Substitutions in a minibinder against a PAS domain-containing protein

The surface this binder covers, on a PAS domain-containing protein from Pseudomonadota, runs from a helix and loop near the N-terminus, across a largely nonpolar face of beta strands, to the C-terminal helix. The 89-residue binder lays two helices over it. All structures and binding outcomes described here come from a computational model, and none has been measured.

Target sequence: MTFRNADKAAGIAEGDLTGLADAVFHDIPDAVICADYEGLIRFWNAGAERIFGFSRDEAVGQSLEIIIPERLRQRHWDAYRRMMETGRSRHPSNEPLSVPAQTKSGQTISIQFTVAPLPGPYGVVAGIVAVLRYATATFQELRRLRADKRGM

Starting binder sequence: SNGDGNLTEEEKQEKKIILMFVMALALAFMRFLKKSIKVFKKLLKEAIDSGAPEISIEFAKTLLKLLKMQYKFFKSQRILAKQMYDELN

Predicted complex (target, then binder):
């Protein structure tokens, strides 16, 4: 039994978001993505084009799957569904996650991202907003050094 | 390690280099995020004042929340790295 309303997938029109975010993207290297309740991309900035290789026109309307390696897609959609149902991220939104992603060319890259549910009308989650960048080994080393200190 | 649980001088220097890179990288991210937050706060205010659609305003608020939280994260990482660096002196 599904309670999904097909009209929710159309609740985030592309034009609603593009004008607001375009000015922010001239100088931000980070990717900013918005996807709707069903995981369809509704916003895709210049940073996302550079990191993932899909142009805005190629990405908007497509599933987030285009950047998710096949072996990770089931885990991704399980987490996505839970976030849509609960309105809560499994991970704190202020703590970046490091995960593999795939580009248009098929290259696997490592990204760091944070994600939050996008509030919609009537208490419904409308989708997600994510900020993503290339992962760096430097912060992984800080995590290791913290573990060494606690083990003293 | 010299076997007594204390770091050797070489191990201290290696850790210091890593911590310096962490601090520099965290500061660079904080600077980019601060600029982005400033610009986006202005855009959010203009969107609200002009009566933009509610979903656009919610998108902007959510993005601003994420940027502020990432800023706080990198700030805390920089503070931690500096504390650890100072303890090695």
């Amino acid at each position: 039994m599904t309670f999904r309303n097909a009209d929710k997938a159309a609740g985030i029109a592309e034009g609603d978001l593009t004008g607001l975010a375009d000015a922010v993207f001239h100088d931000i290297p980070d990717a900013v993505i918005c996807a709707d309740y069903e995981g369809l991309i509704r916003f895709w900035n210049a940073g996302a084009e550079r990191i993932f290789g899909f142009s805005r026109d190629e990405a908007v309307g497509q599933s987030l799957e285009i950047i998710i390696p096949e072996r990770l897609r089931q885990r991704h959609w399980d987490a996505y569904r839970r976030m849509m149902e609960t309105g809560r991220s499994r991970h704190p939104s202020n703590e970046p996650l490091s995960v593999p992603a795939q580009t248009k060319s098929g290259q696997t890259i490592s990204i760091q991202f944070t994600v939050a549910p996008l509030p919609g009308p009537y208490g419904v989650v409308a989708g997600i907003v994510a900020v993503l960048r290339y992962a760096t080994a430097t912060f992984q080393e800080l995590r290791r050094l913290r573990a060494d200190k606690r083990g003293m | 390690s010299n076997g007594d649980g204390n770091l050797t001088e070489e191990e201290k220097q290696e850790k210091k280099i890593i911590l310096m890179f962490v601090m520099a990288l965290a500061l660079a991210f904080m600077r980019f995020l601060k600029k982005s937050i400033k610009v986006f706060k202005k855009l959010l205010k203009e969107a609200i004042d002009s009566g933009a659609p509610e979903i656009s305003i919610e998108f902007a608020k959510t993005l601003l929340k994420l940027l502020k939280m990432q800023y706080k994260f990198f700030k805390s990482q920089r503070i931690l790295a500096k504390q650890m660096y100072d303890e090695l002196n």

Round 1 tests I18K, and given this substitution the model expects essentially unaltered binding. Ile18, in the binder's first helix, rests against Glu141 and Leu145 of the target's C-terminal helix. Lysine keeps both contacts and forms a salt bridge with Glu141, but binder Lys15 loses its bridge to target Asp148 and binder Leu25 leaves target Thr136. The gain and losses may cancel, and the starting design stays.

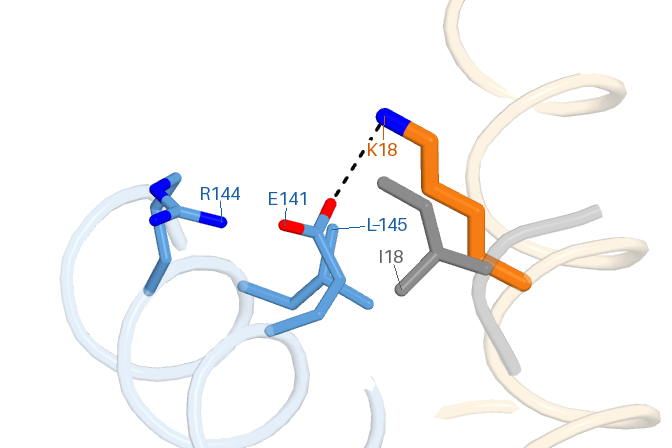
I18K beside target Glu141, Arg144 and Leu145, with the old side chain in gray, the new one in orange and target residues in blue. In every panel, a dashed line is a polar contact in that particular model; some don't hold up in repeat predictions, and the text doesn't count them.

In round 2, the binder with T62M is predicted to be a far weaker hit than the best design so far. Thr62, in the second helix, sits against Val129 on the target's strands. With methionine, the model cannot place the binder reliably, which suggests that a long side chain does not fit here. Threonine stays.

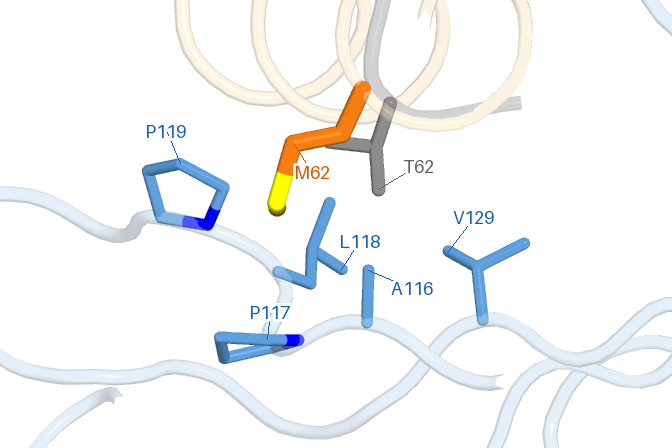
T62M laid onto the earlier design's pose, with target Ala116, Pro117, Leu118, Pro119 and Val129.

For F32R, in round 3, the model expects binding to rise. Both phenylalanine and arginine at this first-helix position touch Pro29 in a target loop, so the contacts alone do not explain the gain. A positive charge may suit a loop that also carries the acidic Asp30. F32R is carried forward.

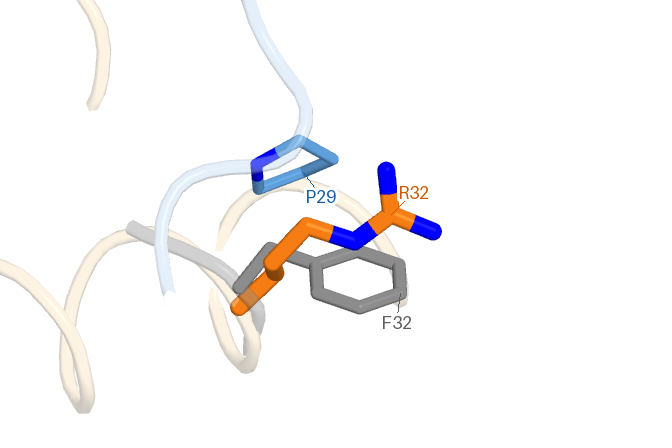
F32R beside target Pro29.

The L66V form of the binder, in round 4, is predicted to grip the target more tightly. Leu66, in the second helix, spreads over target Thr114, Val115, Ala116, Val129, Ala130 and Val131. Valine reaches only Thr114, Ala116 and Val131, but binder Thr62 now meets target Ala116 and Leu118, and binder Met69 meets target Thr114. The shorter side chain probably lets the helix settle closer to the strands. L66V is kept alongside F32R.

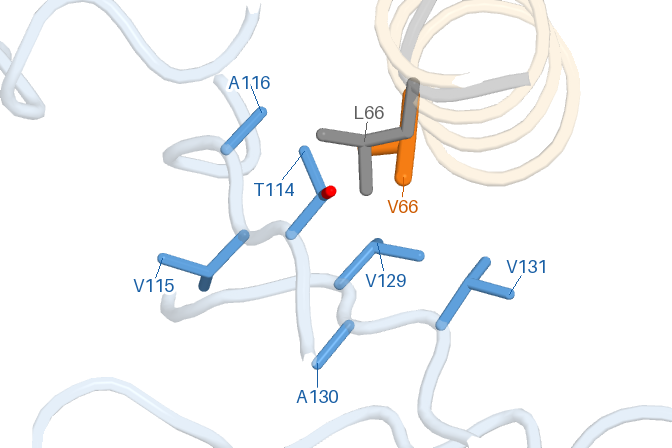
L66V with target Thr114, Val115, Ala116, Val129, Ala130 and Val131.

Judged against the best design so far, A26M in round 5 lowers predicted binding. Ala26, in the first helix, touches target Phe139, whereas methionine finds no lasting partner. Binder Val22 and Leu25 also lose Phe139, although binder Phe73 picks it up, and binder Phe29 loses target Arg133. Alanine seems to leave the room that the target's ring needs, and it is retained.

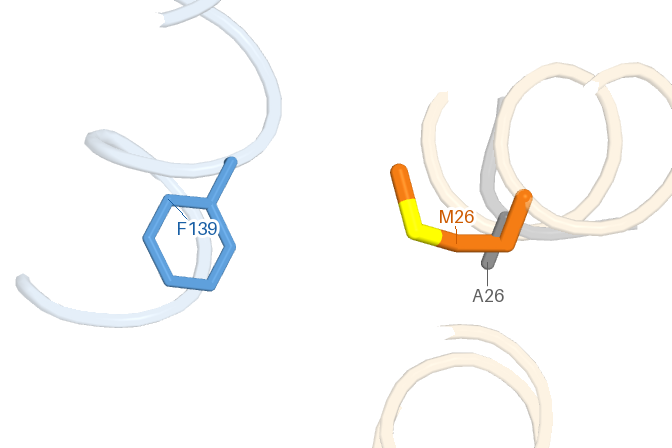
A26M beside target Phe139.

Round 6 is L19I, and the model's call is no real difference. Leu19, in the first helix, leans on target Leu145, while isoleucine only grazes Leu142 and Leu145. Target Leu142 meanwhile trades binder Gln77 for binder Ala81 and Met84, a shuffle that may leave the overall packing similar. The substitution is not kept.

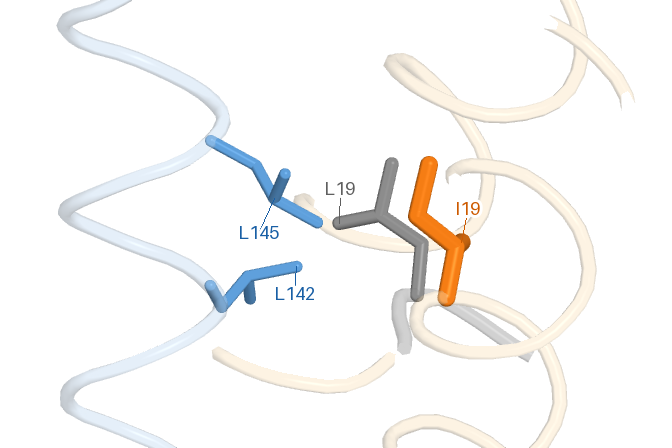
L19I with target Leu142 and Leu145.

Given T62W in round 7, the model expects greatly diminished binding. Binder Thr62 by now nestles against target Ala116, Leu118 and Val129, and tryptophan leaves the binder without a credible bound position. Together with the methionine result, this points to a tight size limit. Threonine again stays.

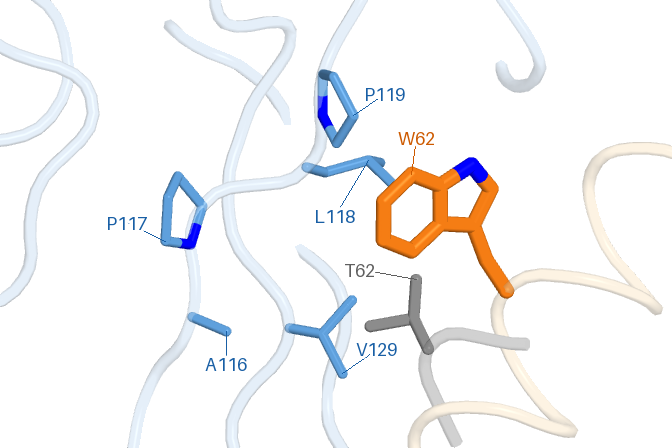
T62W with target Ala116, Pro117, Leu118, Pro119 and Val129.

In round 8, the binder with S56E is modelled as a comparable hit to the best design so far. Ser56, in the second helix, hydrogen bonds to the backbone of target Asp16. Glutamate bonds to the backbone of Gly19 instead and lies against Leu17, Gly19 and Leu20. One backbone anchor appears to replace another, and serine is retained.

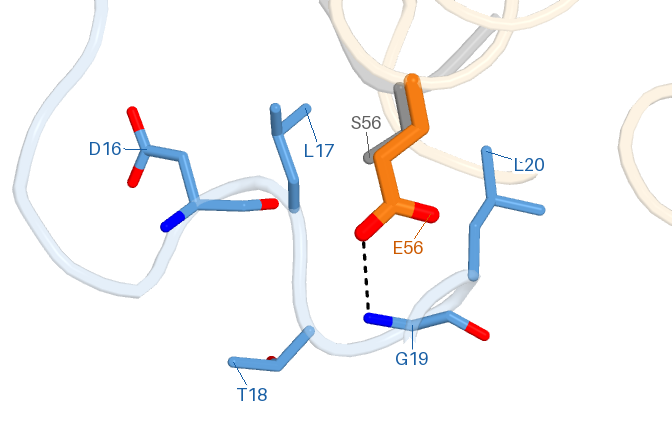
S56E with target Asp16, Leu17, Thr18, Gly19 and Leu20.

For R32W, in round 9, the model expects binding to fall sharply. Binder Arg32 lies against target Pro29, but tryptophan hardly reaches it, and binder Leu63 loses target Val24. Both aromatic residues tried here fare worse than arginine, so this loop plausibly prefers a flexible, positively charged partner. Arginine stays.

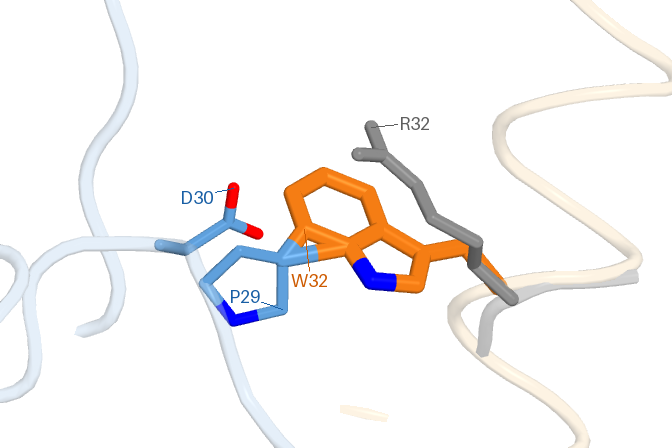
R32W with target Pro29 and Asp30.

The V22L form, in round 10, is predicted to grip the target less tightly. Val22, in the first helix, contacts target Thr138, Phe139 and Leu142. Leucine exchanges Phe139 for Glu141, and binder Leu25, Ala26 and Phe29 all lose Phe139 too. New contacts elsewhere, including binder Phe73 with that ring, apparently do not compensate. As with A26M, added bulk seems to push Phe139 away from the first helix. Valine stays.

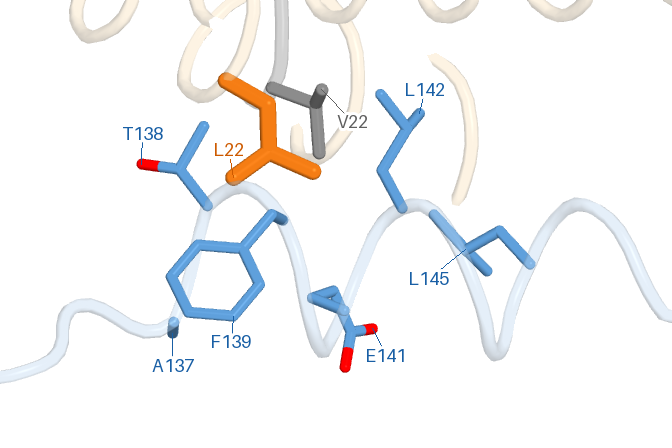
V22L with target Ala137, Thr138, Phe139, Glu141, Leu142 and Leu145.

Judged against the best design so far, Q77I in round 11 leaves predicted binding about the same. Gln77, in the second helix, touches target Phe139 and Leu142, and isoleucine keeps Phe139 while swapping Leu142 for Leu97. Other contacts come and go across the interface. The position seems to accept polar or nonpolar side chains, and glutamine is retained.

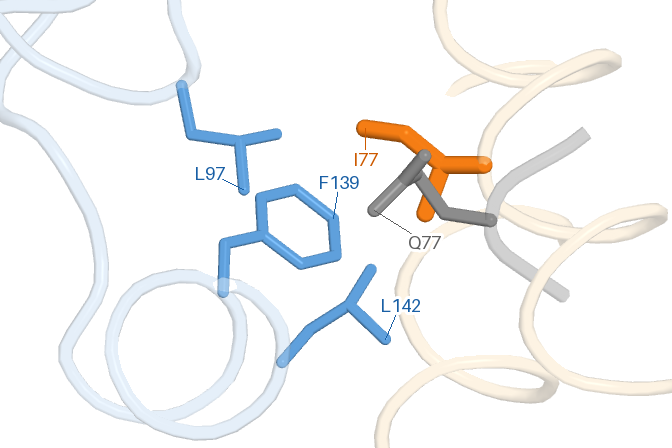
Q77I with target Leu97, Phe139 and Leu142.

Round 12 is Q70F, and the model's call is far worse binding. Gln70, in the second helix, hydrogen bonds to target Thr114, Arg133 and the backbone of Val131, while fitting against Thr114 and Val131. With phenylalanine, no dependable complex emerges. The ring cannot make those hydrogen bonds and may also be too large for the space. Glutamine stays.

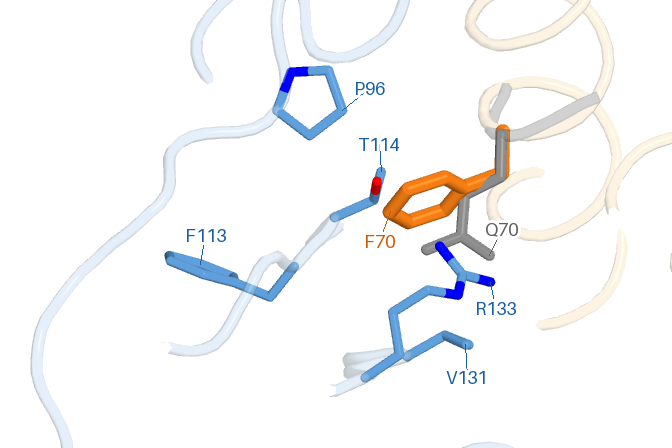
Q70F laid onto the earlier design's pose, with target Pro96, Phe113, Thr114, Val131 and Arg133.

Given F40V in round 13, the model expects greatly improved binding. Phe40, in the first helix, presses on target Ala23, Val24 and Ile28, whereas valine only brushes Ile28. Contacts appear elsewhere: binder Ser36 with target Ile28, binder Phe59 with target Leu20, and binder Met69 with target His91. The ring may have been propping the two proteins apart, so that giving up its contacts improves the wider fit. F40V joins F32R and L66V.

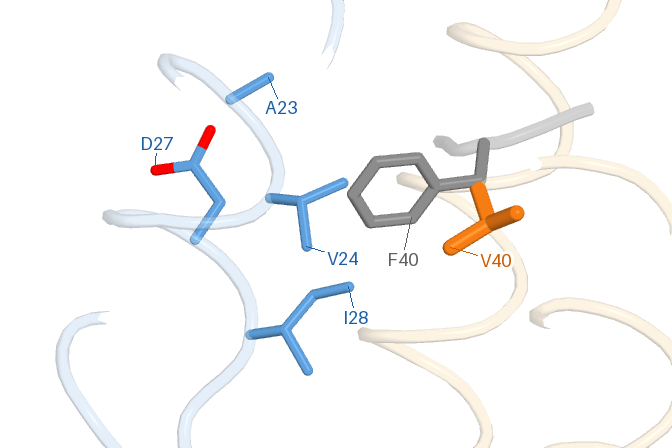
F40V with target Ala23, Val24, Asp27 and Ile28.

In round 14, the binder with S1Y is predicted to be a similar hit to the best design so far. Ser1, in the binder's N-terminal loop, hydrogen bonds to target Arg150. Tyrosine rests against that arginine instead, and binder Ile55 loses target Ile12. The exchange probably matters little at the end of the chain, and it is not kept.

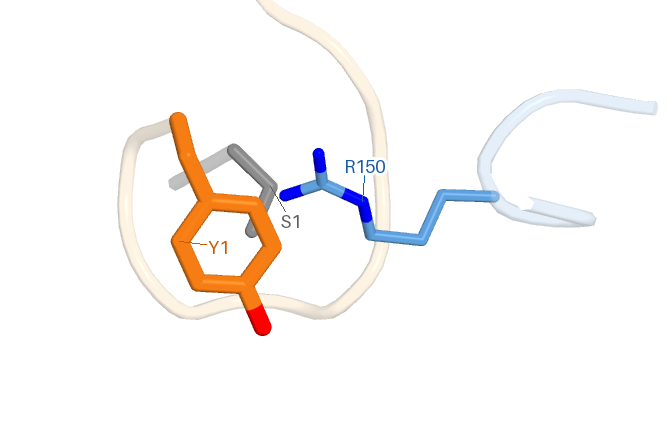
S1Y beside target Arg150.

For F21T, in round 15, the model expects binding to hold. Phe21, in the first helix, lies on target Thr138, which threonine scarcely meets, and binder Met84 loses target Leu142. The ring's contact therefore seems to contribute little. With no gain from the change, phenylalanine stays.

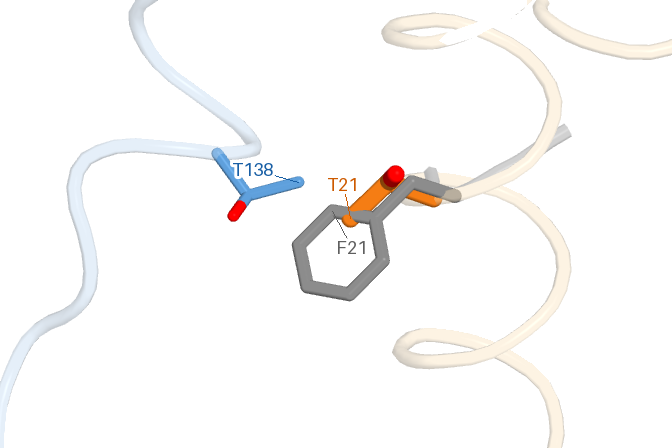
F21T beside target Thr138.

The S36I form, in round 16, is predicted to hold the target less tightly. Serine and isoleucine at this first-helix position both touch target Ile28. Elsewhere, binder Leu25, Val39 and Leu67 lose target Thr136, Asp27 and Val131 respectively, while binder Met69 and Phe73 gain target Pro92 and Leu97. The larger, branched side chain may tilt the binder into a poorer fit. Serine stays.

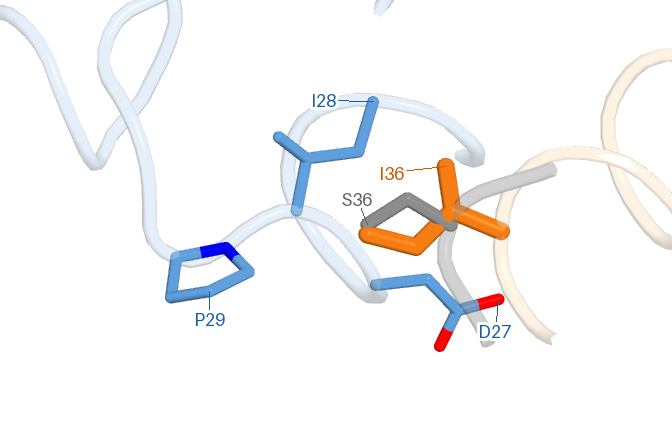
S36I with target Asp27, Ile28 and Pro29.

The best design overall is F32R+L66V+F40V. It is predicted to bind far better than the start, and its interface is modelled with confidence.

Final binder sequence: SNGDGNLTEEEKQEKKIILMFVMALALAFMRRLKKSIKVVKKLLKEAIDSGAPEISIEFAKTLLKVLKMQYKFFKSQRILAKQMYDELN

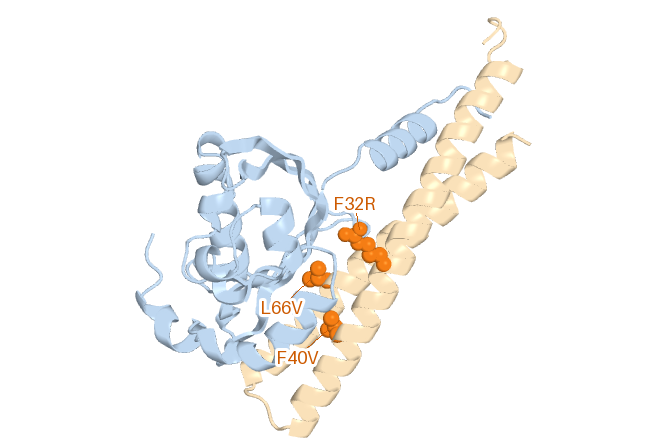
The whole final complex, with the target in pale blue, the binder in pale orange and the side chains of F32R+L66V+F40V as orange spheres.

Over the target's strands, the predictions favor a closely seated second helix. Binder Phe59, Leu63 and Leu67 supply nonpolar contacts, though none was varied. Positions 62 and 66 do best with compact side chains, threonine and valine, and position 70 with a glutamine that hydrogen bonds to target Thr114, Val131 and Arg133.

On the binder's first helix, the predictions favor small residues, Val22 and Ala26, which cradle target Phe139 together with binder Leu25 and Phe29. They likewise favor binder Ser36 and Val40 near target Ile28. Position 32 does best with arginine, which in the final complex forms a salt bridge with target Asp30.

The substitutions tried at binder positions 1, 18, 19, 21, 56 and 77 make little predicted difference. What the predictions advise against is extra bulk at positions 22, 26, 36, 40, 62 and 66, and an aromatic ring in place of Arg32 or Gln70.